The target is a carrier domain-containing protein from Actinomycetes, possibly a single domain of it.

Target sequence: MSDQPTTAPVTAESIEQALLSFLEERTKTAVPPTQDLFASGLVSSMFAMELVVHLEQHYEVAIVGADLKLDNFRTVRQMTELVLRLRDASAAVGGA

Starting binder sequence: SPPLSLAEQVELFRKFLERLIATATPEEKPYYERQLSELENNPGITEEELEASALEVYEAIAAFAAQ

This is the structural model for those sequences.
Amino acid sequence: MSDQPTTAPVTAESIEQALLSFLEERTKTAVPPTQDLFASGLVSSMFAMELVVHLEQHYEVAIVGADLKLDNFRTVRQMTELVLRLRDASAAVGGA
Amino acid sequence: SPPLSLAEQVELFRKFLERLIATATPEEKPYYERQLSELENNPGITEEELEASALEVYEAIAAFAAQ
């Protein structure tokens, strides 16, 4: 049974599914969310930089400094966790 | 979405380096500035060279973060 809202809220699940779909479209490969994208050869370092821009634009976050380290982009799950953390931080500041 | 051309990848890497420089500590900044200078001075850069440079930058980000 689904208690999901009628819109697509930004949740761990929605981010993960969007990234899996994006990667499947670009690589023609369906991968588990925990698969190492670099060791598998599915994602290059330059493609990871493209992913940074994609995530920033789609989720309206800034990924800077230590958040840019490669480990944050090694799996779909790690990217999902990064985006959630950044959005939570942005929501905490966005009052005023 | 279609893959980026080499020229688009070079522009992406340039902008990525500029963002790193903007938030760099004094210890980090000269490294990223050198990477940007090398990119700007290599108009014939290949995809292989660009990938190697990008990986090196990611490794540097991790190394600086571990300090």

Every structure and effect described here is a computed prediction, plausible but untested by experiment.

## Round 1: positions 58 and 61

The binder edits are tyrosine 58 to methionine and isoleucine 61 to valine, both in helix 3. Tyr58 lies against target Ser45, Ala48, Met49 and Leu70, and Ile61 against target Leu68 and Lys69. The predicted effect on binding is neutral, so the starting design remains the incumbent, the best so far. Both replacements reach fewer residues, perhaps offset by binder Val57 now meeting target Met49.

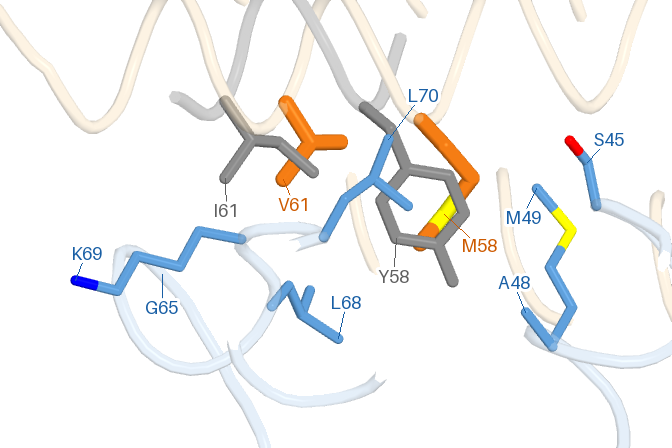
Tyrosine 58 to methionine and isoleucine 61 to valine near target Met49 and Leu68, with old side chains gray, new ones orange and target residues blue. Only one of the repeated predictions is pictured each time, with dashes for its possible hydrogen bonds; the text counts only contacts that most of the models share.

## Round 2: positions 16 and 55

Phenylalanine 16 goes to histidine in helix 1, and leucine 55 to proline in helix 3. Phe16 covers target Met49, Val52 and Leu68, while Leu55 grazes the surface. The variant is predicted to be strongly affinity-lowering. No reliable pose emerges; proline may disrupt the helix, and polar histidine may suit this greasy patch poorly.

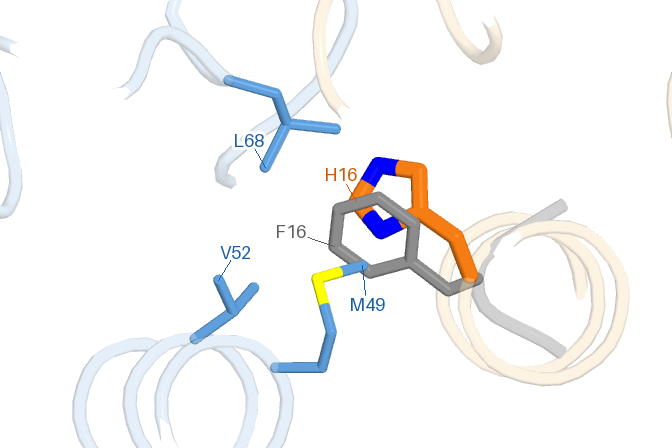
Phenylalanine 16 to histidine near target Met49, Val52 and Leu68.

## Round 3: positions 9, 50 and 51

Glutamine 9 goes to asparagine, leucine 50 to phenylalanine and glutamate 51 to isoleucine. Gln9 brushes target Met46 and Leu50 rests on it, while Glu51 hydrogen-bonds to the target backbone at Ser45 and Met46. Modelled affinity seems far lower than the incumbent's. The pose is uncertain, but isoleucine's side chain cannot form those bonds, which may contribute.

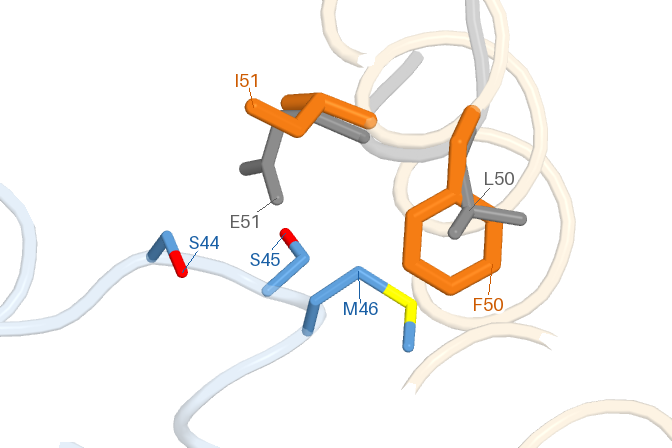
Glutamate 51 to isoleucine and leucine 50 to phenylalanine, overlaid on the earlier pose beside target Ser44, Ser45 and Met46.

## Round 4: positions 9, 13 and 62

The edits are glutamine 9 to valine, phenylalanine 13 to isoleucine and alanine 62 to aspartate. Phe13 spans target Met46 and Met49; the others make only glancing contact. The computed effect on binding is negative. Val9 settles against target Met46, but Ile13 hardly reaches Met49, suggesting that the methionines need fuller cover.

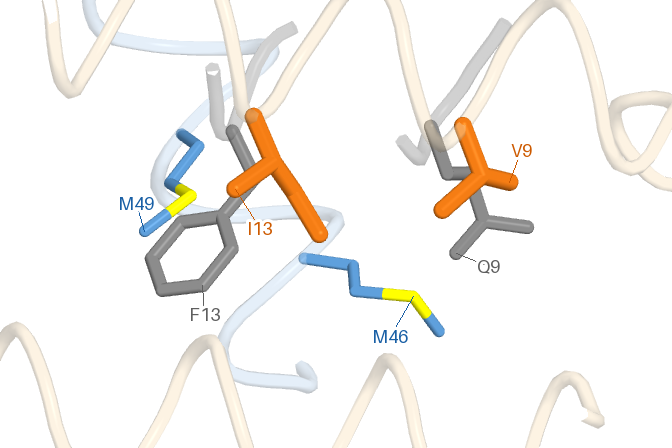
Phenylalanine 13 to isoleucine and glutamine 9 to valine near target Met46 and Met49.

## Round 5: positions 19 and 50

Arginine 19 goes to glutamine and leucine 50 to glycine. Arg19 forms a salt bridge with target Glu56, and Leu50 contacts target Met46. The prediction marks this variant as sharply affinity-lowering. Both interactions vanish and the binder shifts, plausibly because it loses an anchor on each contacting helix.

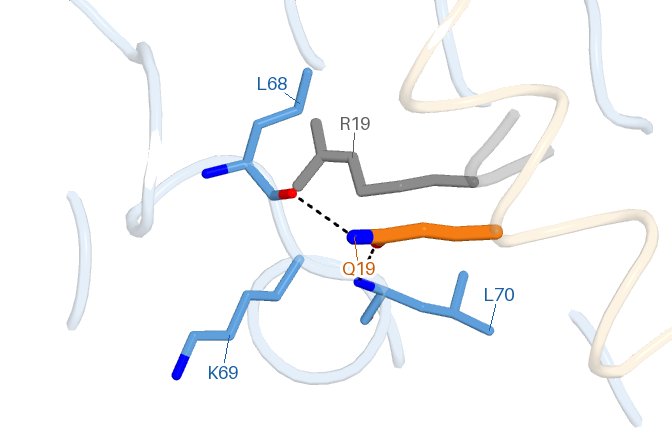
Arginine 19 to glutamine near target Leu68, Lys69 and Leu70, with the old binder overlaid on the new pose.

## Round 6: positions 16 and 58

Phenylalanine 16 goes to isoleucine and tyrosine 58 to methionine. Both rings press on target Met49 and nearby hydrophobic residues. Predicted affinity is higher than the incumbent's, and both edits carry forward. Ile16 keeps target Met49, Met58 preserves the tyrosine's packing, and binder Ile61 gains target Ala66. Slimmer side chains may let the helices seat better, though neither edit can be credited alone.

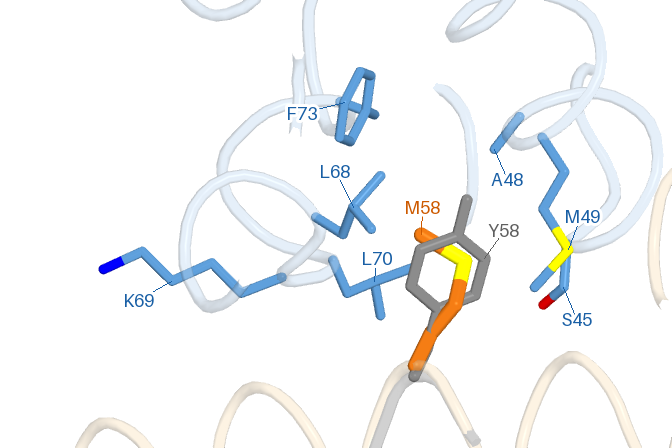
Tyrosine 58 to methionine near target Ser45, Ala48, Met49 and Leu70.

## Round 7: positions 4, 55 and 58

The edits are leucine 4 to arginine, leucine 55 to tyrosine and methionine 58 to tryptophan. Leu4, in a loop, touches target Glu50, Leu55 skims target Ser45, and Met58 contacts target Met49 and Leu70. The expected effect on binding is negative. Yet Arg4 gains a salt bridge to Glu50, and Trp58 extends to target Val52 and Phe73. These contacts do not explain the decline, though crowding is possible.

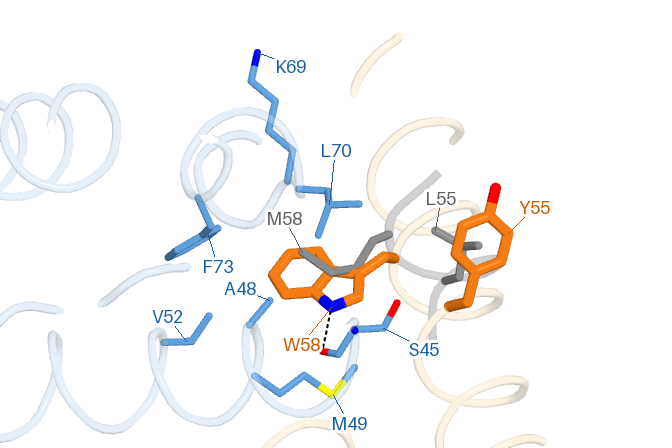
Methionine 58 to tryptophan and leucine 55 to tyrosine near target Ser45, Met49 and Phe73.

## Round 8: positions 1, 12 and 50

Serine 1 goes to glycine, leucine 12 to tyrosine and leucine 50 to phenylalanine. Ser1's backbone bonds to target Arg26, and both leucines touch target Met46, with Leu12 also reaching Met49, Glu50 and Val53. The variant is computed to be severely affinity-lowering. It cannot be placed confidently, perhaps because rings are too bulky at these leucine sites.

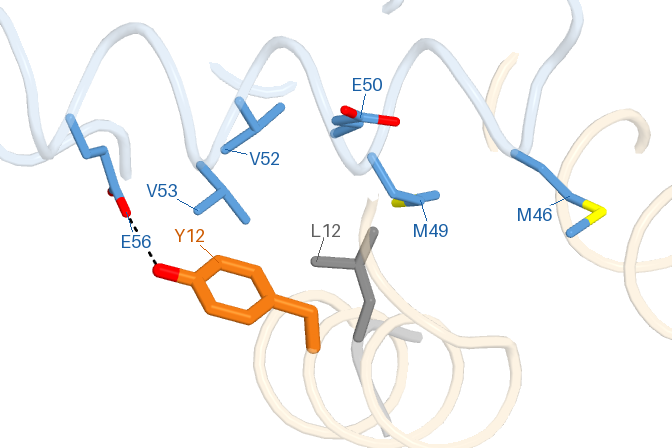
Leucine 12 to tyrosine near target Met46, Met49, Glu50 and Val53.

## Round 9: positions 19, 51 and 55

Arginine 19 goes to phenylalanine, glutamate 51 to glutamine and leucine 55 to methionine. Arg19 pairs with target Glu56, while Glu51 bonds to target Ser45, which Leu55 only grazes. Against the incumbent, predicted affinity appears much lower. There is no dependable pose, but removing two charged anchors is a likely cause.

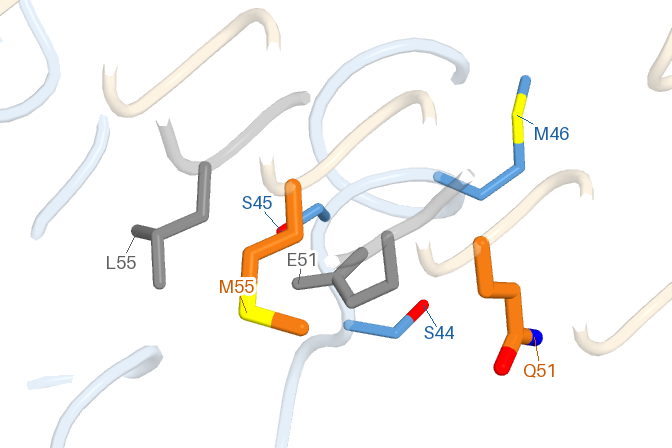
Glutamate 51 to glutamine and leucine 55 to methionine near target Ser44, Ser45 and Met46.

## Round 10: positions 9, 19 and 20

In helix 1, glutamine 9 goes to glutamate, arginine 19 to tyrosine and leucine 20 to valine. Their respective target neighbours are Met46, Glu56 and Leu68. The modelled effect on binding is strongly negative. Glu9 meets Met46, Tyr19 hydrogen-bonds to Glu56, and Val20 nearly loses Leu68. A neutral hydrogen bond may be a poor substitute for the salt bridge.

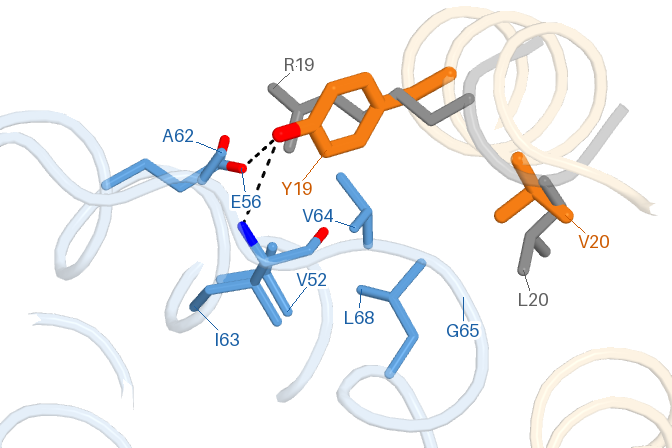
Arginine 19 to tyrosine and leucine 20 to valine near target Glu56 and Leu68.

## Round 11: positions 55 and 62

The edits are leucine 55 to glycine and alanine 62 to glycine. These residues only brush target Ser45 and Lys69, respectively. The variant is predicted to be affinity-preserving, and the incumbent stays. Contacts are unchanged, suggesting that neither side chain contributes much here.

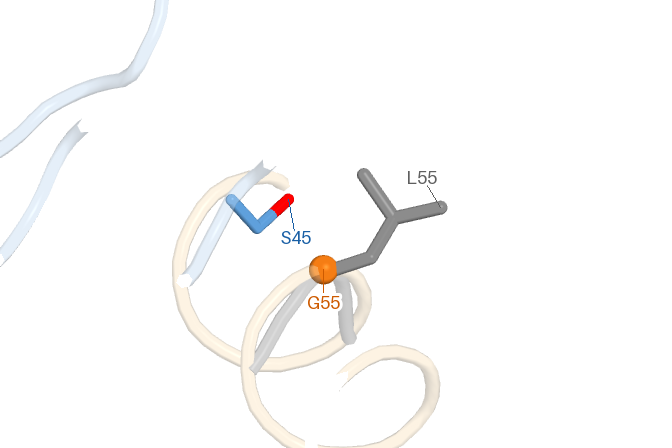
Leucine 55 to glycine near target Ser45.

## Round 12: positions 51, 59 and 62

Glutamate 51 goes to aspartate, glutamate 59 to leucine and alanine 62 to glycine. Glu51 bonds to target Ser45 and Met46, Glu59 has no stable partner, and Ala62 skims target Lys69. Computed affinity is higher, making this the new incumbent.

Asp51 keeps the bonds to the target backbone and trades Ser45's hydroxyl for Ser44's. A short carboxylate probably suits this start of a target helix, where backbone NH groups are exposed. Leu59 adds hydrophobic contact with target Leu70, while binder Arg19 and Met58 gain bonds to the target backbone at Ile63 and Leu70. Each edit's share is unknown.

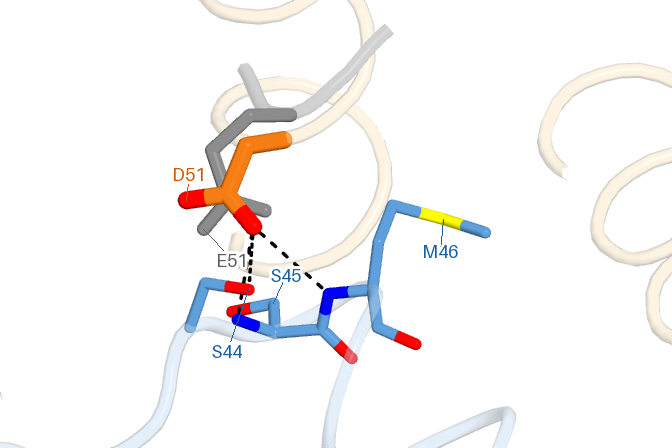
Glutamate 51 to aspartate near target Ser44, Ser45 and Met46.

## Round 13: positions 51, 58 and 62

Aspartate 51 goes to glutamate, methionine 58 to phenylalanine and glycine 62 to alanine. Asp51 caps the target helix, Met58 nestles among target Ala48, Met49, Leu70 and Phe73, and Gly62 is peripheral. The predicted effect on binding is negative. Phe58 lacks the backbone bond to Leu70, and binder Leu55 and Leu59 lose their hold on that residue. The rigid ring may prop the helix away.

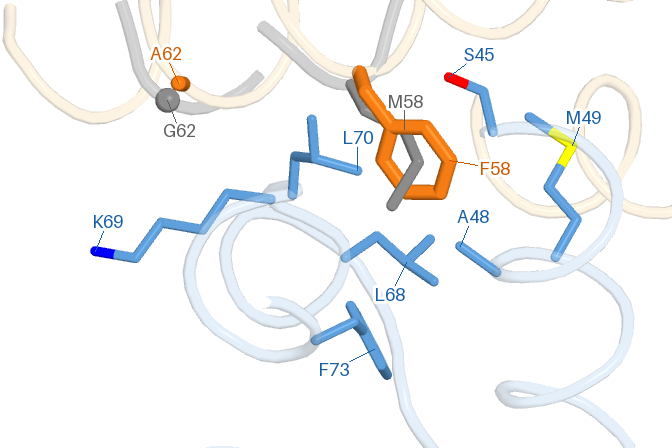
Methionine 58 to phenylalanine and glycine 62 to alanine near target Met49, Lys69 and Leu70.

## Round 14: positions 4 and 62

Leucine 4 goes to valine and glycine 62 to proline. Leu4 leans on target Glu50, and Gly62 grazes target Lys69. The variant is modelled as strongly affinity-lowering. Val4 scarcely reaches Glu50, and although Pro62 contacts Lys69, it may distort the end of helix 3.

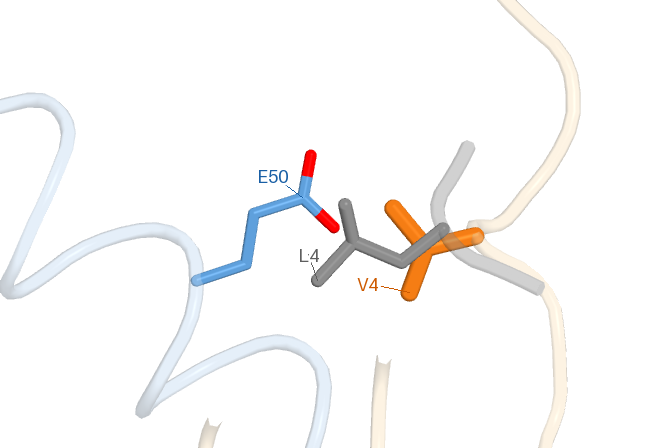
Leucine 4 to valine near target Glu50.

## Round 15: positions 4 and 12

The edits are leucine 4 to methionine and leucine 12 to asparagine. Both leucines touch target Glu50, and Leu12 also covers target Met46 and Met49. Expected affinity seems about the same, so the incumbent stays. Met4 reaches target Val53 and Asn12 bonds to Met49's backbone, possibly compensating for the lost packing.

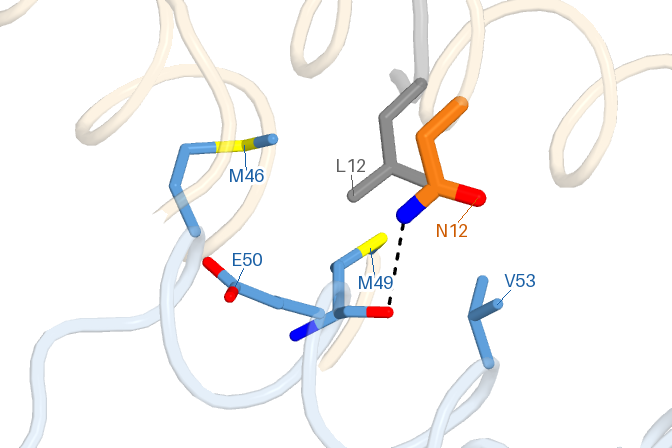
Leucine 12 to asparagine near target Met46, Met49 and Glu50.

## Round 16: positions 4, 54 and 58

Leucine 4 goes to valine, alanine 54 to threonine and methionine 58 to glutamine. Leu4 contacts target Glu50, Ala54 fits against target Ser45, Met46 and Met49, and Met58 fills the adjoining hydrophobic site. The computed effect on binding is strongly negative. Thr54 and Gln58 form hydrogen bonds, but binder Asp51 loses its bond to Ser45's backbone and binder Phe13 leaves Met49. Added bulk at 54 and polarity at 58 may unsettle the fit.

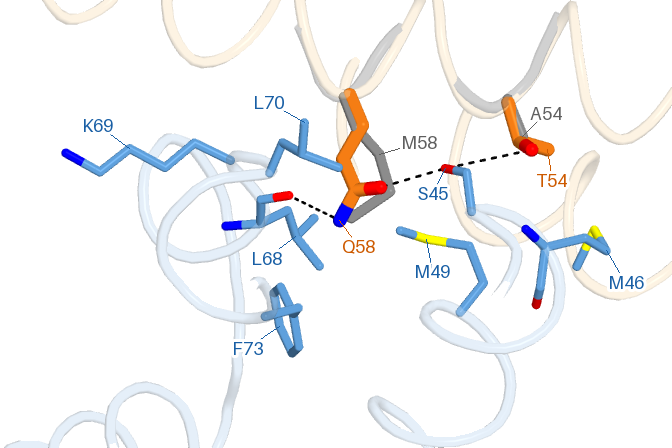
Methionine 58 to glutamine and alanine 54 to threonine near target Ser45, Met46, Met49 and Leu68.

## Round 17: positions 13 and 58

Phenylalanine 13 goes to glutamate and methionine 58 to tryptophan. Phe13 covers target Met46 and Met49, and Met58 reaches target Leu70 and Phe73. The variant is predicted to be sharply affinity-lowering. Trp58 again makes broad contact, but binder Leu55 and Leu59 lose Leu70. Glu13 puts a charge against the methionines, probably at a cost in desolvation.

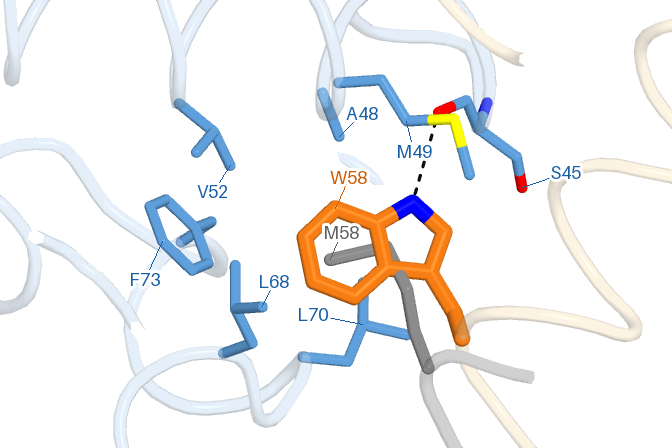
Methionine 58 to tryptophan near target Met49, Val52, Leu70 and Phe73.

## The resulting design

The best design comes from round 12 and is predicted to bind far better than the start. It carries Ile16, Asp51, Met58, Leu59 and Gly62.

Final binder sequence: SPPLSLAEQVELFRKILERLIATATPEEKPYYERQLSELENNPGITEEELDASALEVMLAIGAFAAQ

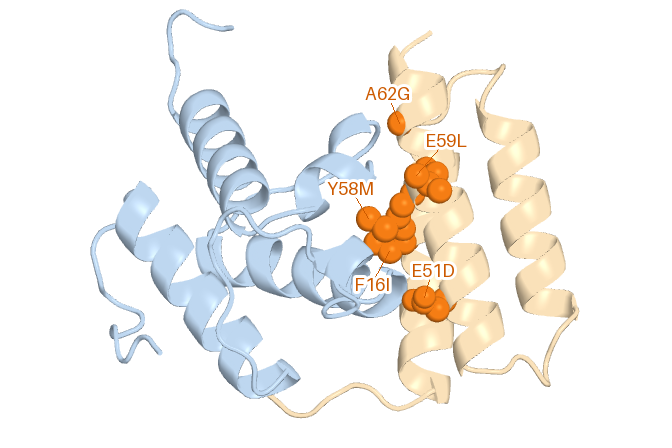
The final complex, with the target pale blue, the binder pale orange and the changed side chains as orange spheres.

The predictions favor a hydrophobic binder face over target Met46, Met49, Leu68 and Leu70. That face has a ring at Phe13, a small Ala54, a flexible Met58, and aliphatic side chains at 16, 20, 50, 59 and 61. Two charged binder residues flank it: Arg19 pairs with target Glu56, and Asp51 caps the target helix at Ser45 and Met46.

Since edits always come in groups, individual preferences are inferences. The predictions discourage removing either charge, placing proline in helix 3, adding rings at 12, 50 or 58, and putting strongly polar side chains at 13 or 58. They favor a snug fit over simply adding contacts.